The binder in these pages covers a largely nonpolar surface of the nucleoid-associated protein Mmar10_0436, formed by helices near both ends of its chain and a tail rich in proline and methionine. All structures and binding effects here are model predictions, and none is an experimental finding.

The target sequence is: MKDLMGLMKQAQAMQQKMTEAQARLAETEVTGEAGAGLVRVVLTAKGDMVSIHVDKSLMDPDEPEILEDLLKAAHADARRKGEEAQQDIMKDAAGGLQLPPGMQMPF

The starting binder is: DRRRVRRFERFLEQLLERIRKLRESGKIDADELLQLIFAFQLARFFYEQFAERADRRTRRRFERMLRRAERKIEELIERYARSS

Backbone model:
Amino acid sequence: MKDLMGLMKQAQAMQQKMTEAQARLAETEVTGEAGAGLVRVVLTAKGDMVSIHVDKSLMDPDEPEILEDLLKAAHADARRKGEEAQQDIMKDAAGGLQLPPGMQMPF
Amino acid sequence: DRRRVRRFERFLEQLLERIRKLRESGKIDADELLQLIFAFQLARFFYEQFAERADRRTRRRFERMLRRAERKIEELIERYARSS
Repeated sequence: MKDLMGLMKQAQAMQQKMTEAQARLAETEVTGEAGAGLVRVVLTAKGDMVSIHVDKSLMDPDEPEILEDLLKAAHADARRKGEEAQQDIMKDAAGGLQLPPGMQMPF
Repeated sequence: DRRRVRRFERFLEQLLERIRKLRESGKIDADELLQLIFAFQLARFFYEQFAERADRRTRRRFERMLRRAERKIEELIERYARSS
């Protein structure tokens, strides 16, 4: 590629890949778990909440802190998995691209 | 989260430093310029993933850095166009 038009076309193609990756993040769901699966939290890879499942055994009005702690843990697990999914999606979108020397992906 | 913010900040700093080095070299090939454009597009994409959740001071700082990088890359593109 030797002229400005060709350079700009390659830049535009990458912009399109980034736009498609953004859509894929919104459609990708991850599940975080805590308490051996008694609490499950589903987020999109962008971090939006999709659903929560709580086992009936945790519905104890005398000990709400157990459910609260497991919800926090399941959400943290889902966030970690979502970050991993984001990295995978971005690696696919940026595949074959070279960053300037000495730079690493920001993920 | 703070880890994502720090990684993004480091990426932006590296991008601006690379731009500075290329401006000083006086000569730019197409591959180097394309690499800068890709890095900038990637930086904007990642910024968009956390911008709504970042505090106002952090957003303003990163937006200024992104605008600076954009302007400098545009100048390099113009210089490339004149030399080709």

The binder has three helices, the second of which supplies most of the interface. Each mutant is made from, and compared with, the best design so far, called the incumbent.

Would I regret ordering Q41->I, going by predicted binding? No, it improves. On the binder's second helix, glutamine hydrogen-bonds to the backbone of target A11 and lies against M14 and Q15. Isoleucine gives up that bond and rests on all three residues, suggesting that this patch prefers nonpolar contact. The mutant becomes the incumbent.

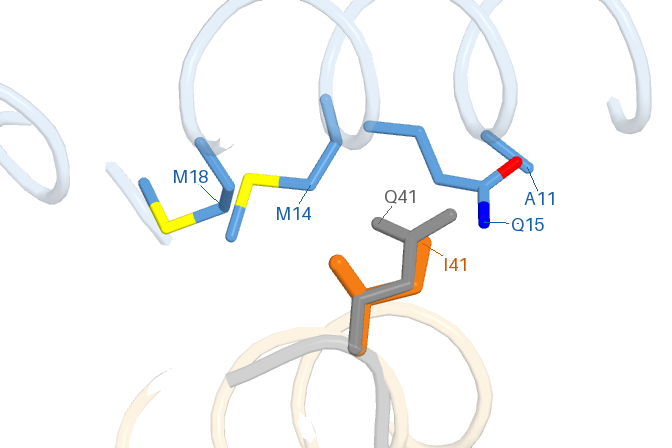
Q41->I beside target A11, M14, Q15 and M18, with the old side chain gray, the new one orange and target residues blue. In every panel, a dashed line is a polar contact in that particular model; some don't hold up in repeat predictions, and the text doesn't count them.

What do A39->Y and F46->M do to the interaction? They are predicted to loosen it, so neither is kept. On the second helix, tyrosine fills out alanine's faint contact with the target's tail and bonds to the Q98 backbone, while methionine adds target M90 to P106 and F107. However, binder Q35 loses its hold on target Q98 through P100, perhaps displaced by the tyrosine.

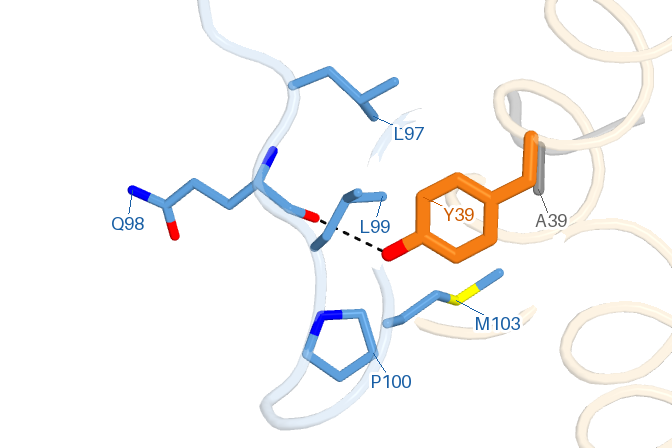
A39->Y near target L97, Q98, L99, P100 and M103.

What is the binding outcome of F38->I? A predicted reduction, and the incumbent stays. This second-helix position keeps target M14 and L97 but loses Q10. Isoleucine branches close to the backbone, which may fit the helix or this niche poorly.

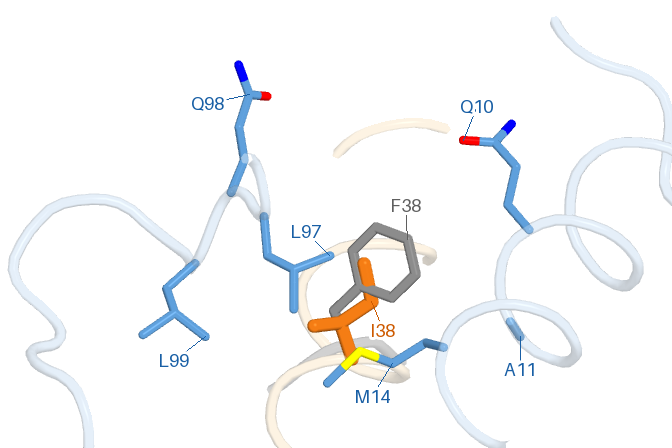
F38->I near target Q10, M14 and L97.

Do Q35->N and I41->Q leave binding unchanged? No, predicted binding goes down, and both are dropped. Asparagine, on the second helix, gains a bond to the backbone of target Q98 but loses L99. Glutamine restores its old bond to the target's A11 backbone, undoing an earlier gain, which probably explains at least part of the decline.

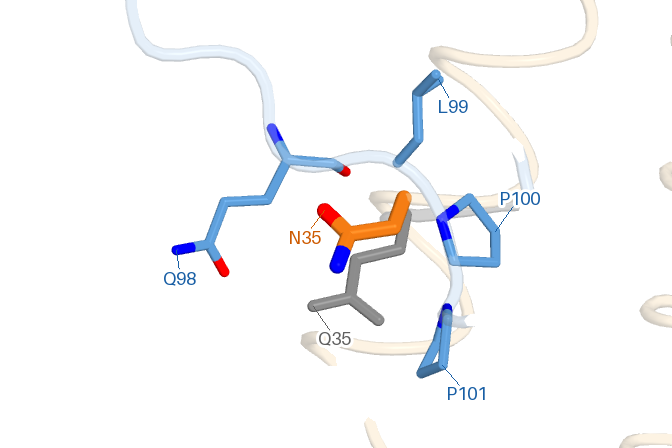
Q35->N beside target Q98, L99, P100 and P101.

Do F38->L and Y80->F leave binding intact? Yes, and they are predicted to improve it. Leucine retains target M14 and L97 and loses Q10, just as isoleucine does. On the third helix, phenylalanine adds target D3 to L4 and L7, while binder D31 gains a salt bridge to target K2. The credit cannot be divided, and both substitutions enter the incumbent.

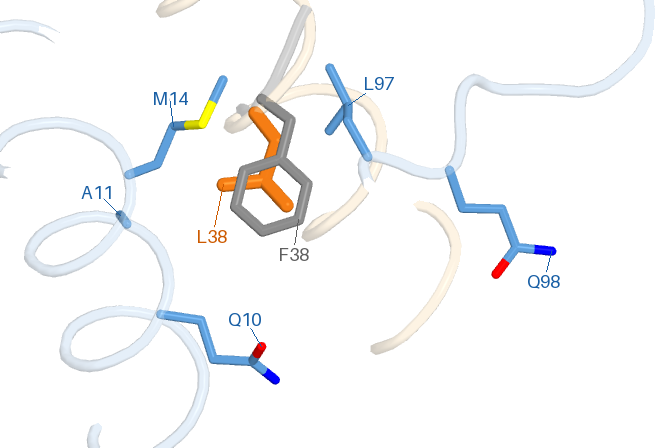
F38->L near target Q10, M14 and L97.

Are F11->L and Q35->R an order I would regret? Not really, as predicted binding is about the same. On the first helix, leucine keeps target M103 and P106 but lacks the ring's reach to L99, Q104 and M105. Arginine keeps target P100 and adds a hydrogen bond to Q98. Loss and gain may offset each other, and the incumbent stands.

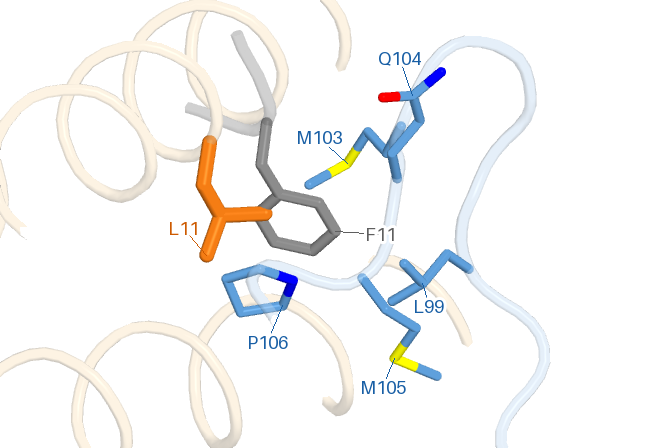
F11->L beside target L99, M103, Q104, M105 and P106.

What does D1->S do to the interaction with the target? Nothing notable in the prediction. Neither aspartate nor serine makes a lasting contact from the binder's loose N-terminus, and the substitution is not retained.

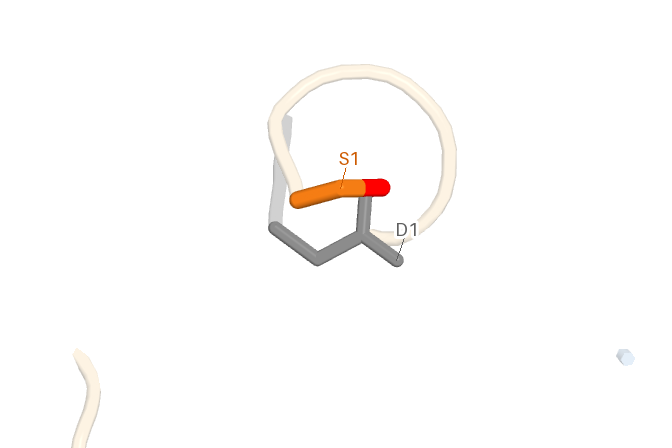
D1->S, with no target residue close enough to draw.

How does binding fare with L33->M and F46->L? No meaningful shift is predicted, so the incumbent remains. Both second-helix positions keep their partners, target L7 for position 33 and M90, P106 and F107 for position 46. Similarly nonpolar side chains seem able to do the same jobs.

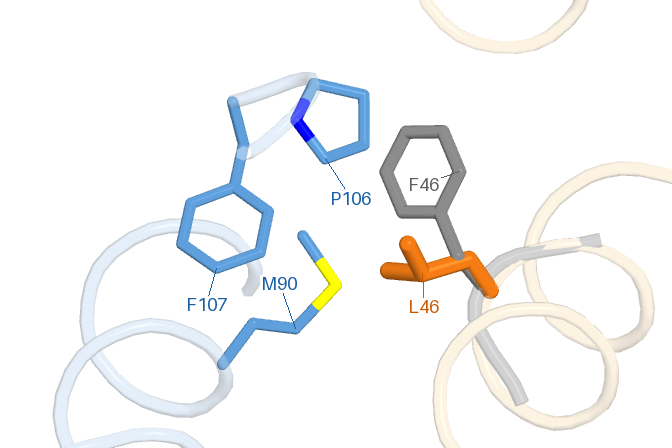
F46->L beside target M90, P106 and F107.

Is binding unchanged by R7->L and R18->M? Yes, essentially, in the model, and neither is adopted. On the first helix, leucine takes over the contact with target P106, and methionine those with P100 and M103. The arginines probably contribute through their hydrocarbon stems more than their charges.

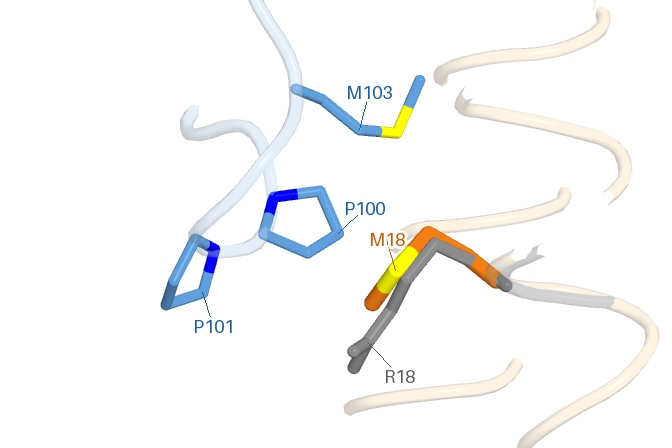
R18->M near target P100, P101 and M103.

Does binding survive I41->K and R53->F intact? No, it is predicted to be severely impaired, and the pair is rejected. Lysine keeps target A11 but loses M14 and Q15. Farther along the second helix, phenylalanine removes a positive charge close to target R79 but only grazes that residue. A charge on the nonpolar patch at position 41 is the likelier cause, though it is not tested alone.

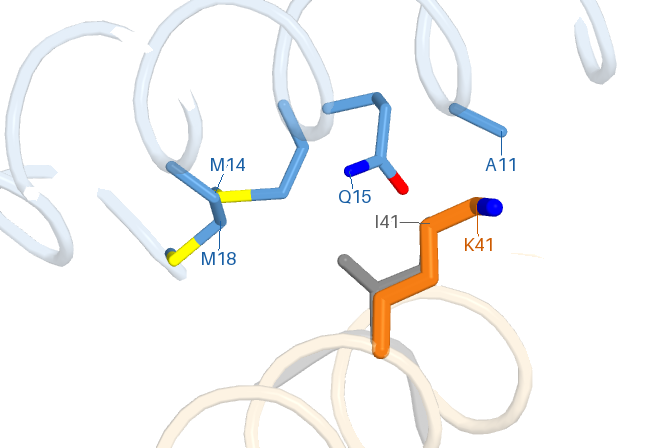
I41->K beside target A11, M14, Q15 and M18.

Would ordering F8->M and L15->I be cause for regret? Not really, since computed binding holds about level. On the first helix, methionine loses only a glancing contact with target P106, and isoleucine meets target M103 as leucine does. These conservative swaps leave the incumbent in place.

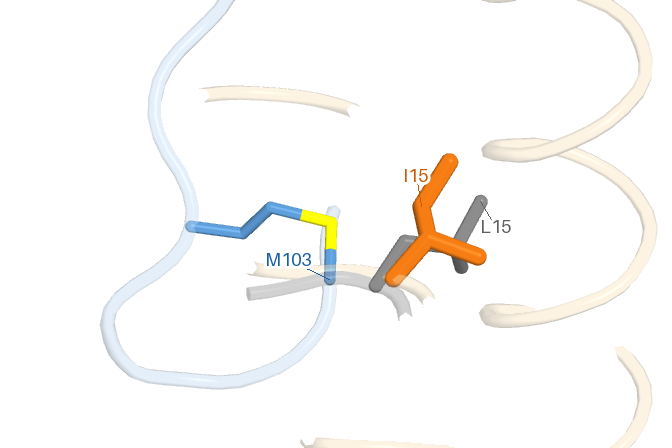
L15->I beside target M103.

What effect do L42->F and Q49->V have on the interaction? They are predicted to tighten it. In the middle of the second helix, phenylalanine keeps target M14 and L97 and exchanges M105 for A94, P106 and F107. Valine forgoes a hydrogen bond to target Q22 and adds L25 to Q86 and M90. Both plausibly improve nonpolar burial, and they join the incumbent together.

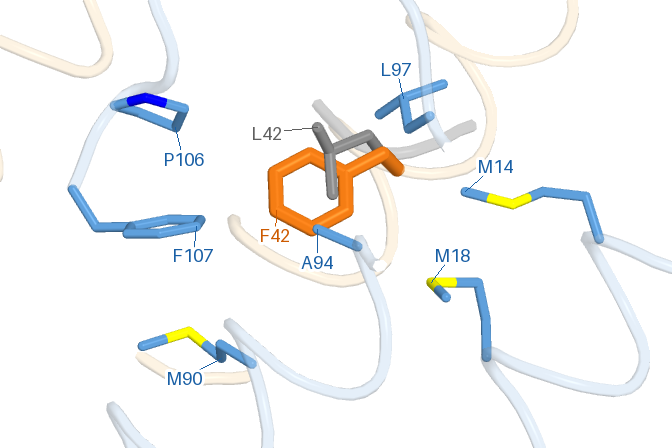
L42->F among target M14, A94, L97, P106 and F107.

What becomes of binding with L38->E and F46->V? The model shows no meaningful shift, and the incumbent stays. Glutamate keeps target M14 but loses L97, and valine keeps P106 but loses M90 and F107. Binder I37 and F42 pick up target L7 and M18 respectively, but the contacts do not fully explain this tolerance.

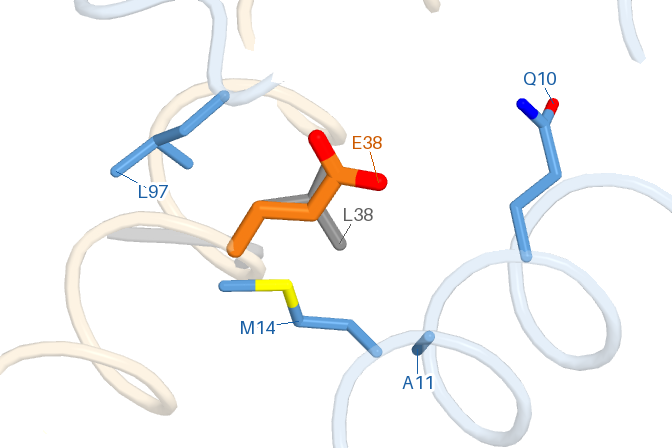
L38->E near target M14 and L97.

Do L36->W and R44->N leave binding where it is? No, predicted binding falls sharply, and both are discarded. On the second helix, tryptophan adds target M103 to P100, while asparagine loses a marginal contact with target Q15. Binder R18 no longer lies against target P100 and M103, and binder F42 loses target M14. The bulky ring may be disturbing how the tail settles.

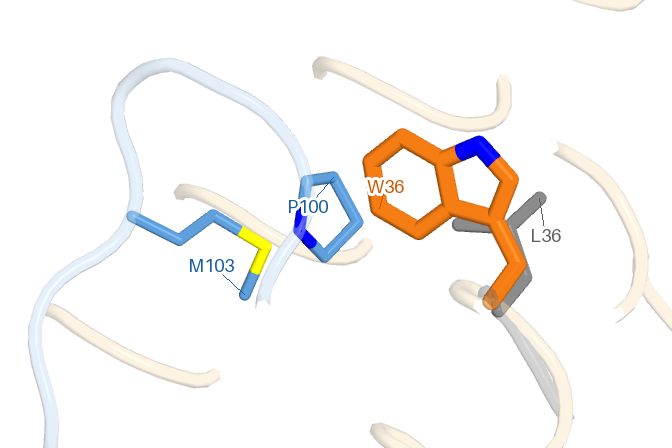
L36->W beside target P100 and M103.

Does A39->L leave binding intact? Yes, it is predicted to be essentially untouched. Leucine makes firm contact with target L97, P100 and M103, where alanine only brushes the tail, but binder F11 loses target L99 and Q104. Extra bulk here seems merely to redistribute contacts, and alanine stays.

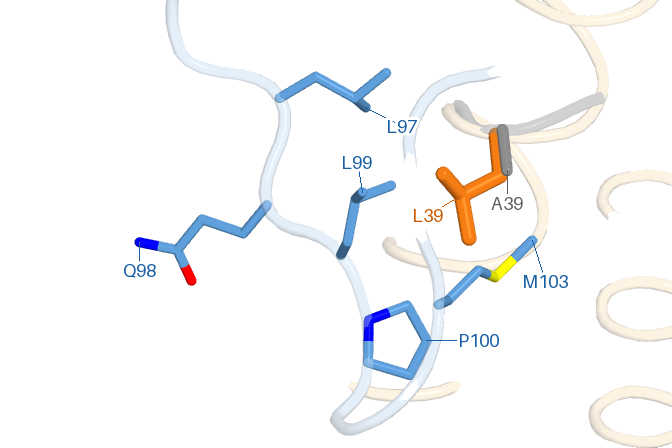
A39->L near target L97, P100 and M103.

Would I regret ordering D1->S on the present incumbent? Not really, as predicted binding again stays about the same. The terminal residue has no stable target partner in either form, and aspartate remains.

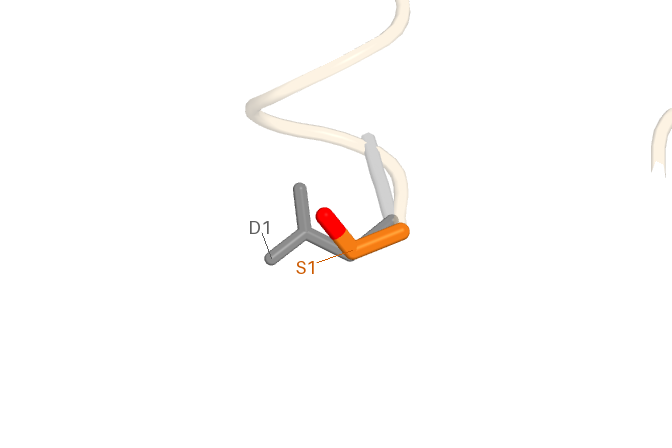
D1->S, with no target residue near enough to show.

What do F8->M and L15->R do to the interaction? They are predicted to loosen it greatly, and neither is kept. Methionine maintains contact with target P106, but arginine only skims G102, M103 and Q104, where leucine sits firmly on M103. Binder F11 also loses target L99 and M103. Since F8->M is tolerated in an earlier mutant, suspicion falls on the charge introduced at position 15.

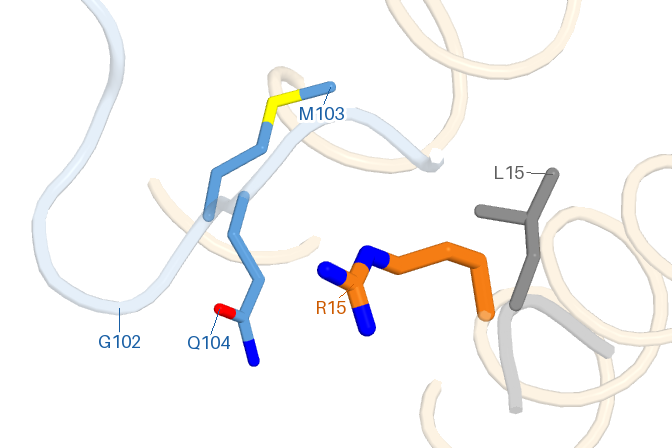
L15->R near target G102, M103 and Q104.

What is the outcome for binding of D1->S with F46->M? A predicted improvement, making this mutant the incumbent. Serine comes just within reach of target E83, and binder R4 forms a salt bridge to it. Methionine keeps target P106 and F107 but loses M90, while binder F42 trades target P106 for M18 and A93. D1->S alone is neutral on the same incumbent, so the gain appears to need methionine, whose flexibility may let F42 settle differently.

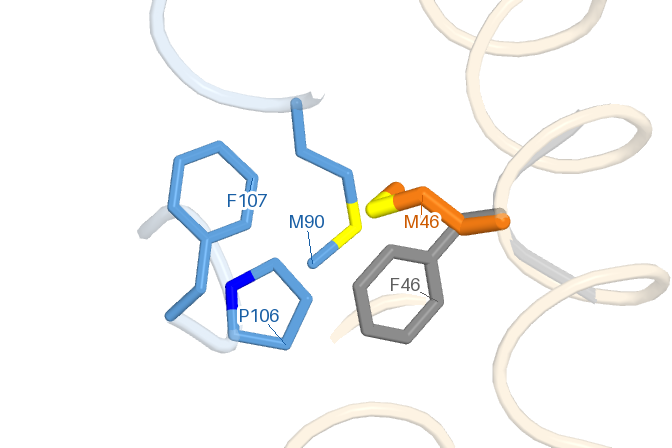
F46->M beside target M90, P106 and F107.

Do L38->A and F45->W leave binding unchanged? No, predicted binding drops steeply, and the incumbent stands. Alanine keeps target M14 but loses L97. On the second helix, tryptophan gains target I89, A93 and a hydrogen bond to Q22, but loses L25. Binder F42 loses target A93, and the salt bridge from binder R4 disappears. Crowding by tryptophan, a gap left by alanine, or both could be responsible.

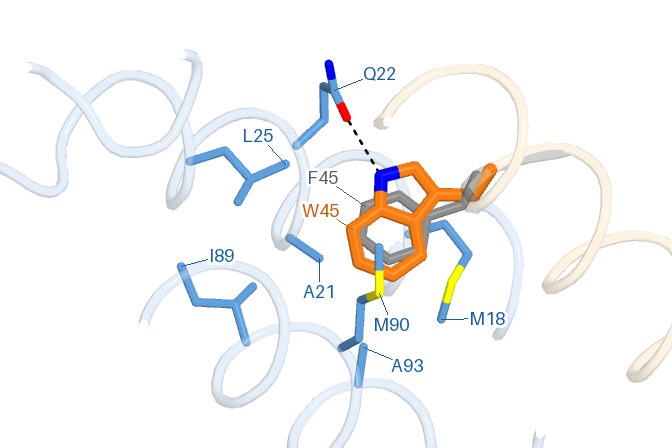
F45->W among target M18, A21, Q22, L25, M90 and A93.

The best design overall carries D1->S, F38->L, Q41->I, L42->F, F46->M, Q49->V and Y80->F. It is predicted to bind far better than the starting design, with a confidently modelled interface.

Its sequence is: SRRRVRRFERFLEQLLERIRKLRESGKIDADELLQLILAFIFARFMYEVFAERADRRTRRRFERMLRRAERKIEELIERFARSS

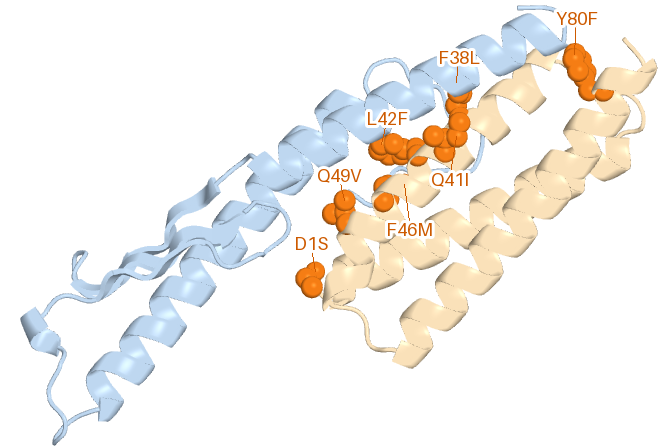
The final complex, with the target pale blue, the binder pale orange and side chains that differ from the start as orange spheres.

Against this target, the predictions favor a continuous nonpolar face on the binder's second helix. Isoleucine at 41 covers target A11, M14 and Q15, with leucine at 38 beside M14 and L97. Phenylalanine at 42 bridges the target's helices and tail, and another at 45 lies across target M18, Q22, L25 and M90. Flexible methionine at 46 meets target P106 and F107, and compact valine at 49 meets Q86 and M90. Around this core, binder F11 and a nonpolar residue at 15 hold target M103, binder F80 rests on target L7, and binder R4 pairs with target E83.

The predictions argue against glutamine at 41 and isoleucine at 38. On the weaker evidence of paired substitutions, they also discourage positive charges at 15 or 41, large rings at 36 or 39, and alanine at 38 combined with tryptophan at 45. They generally favor a close nonpolar fit over added bulk or an extra hydrogen bond.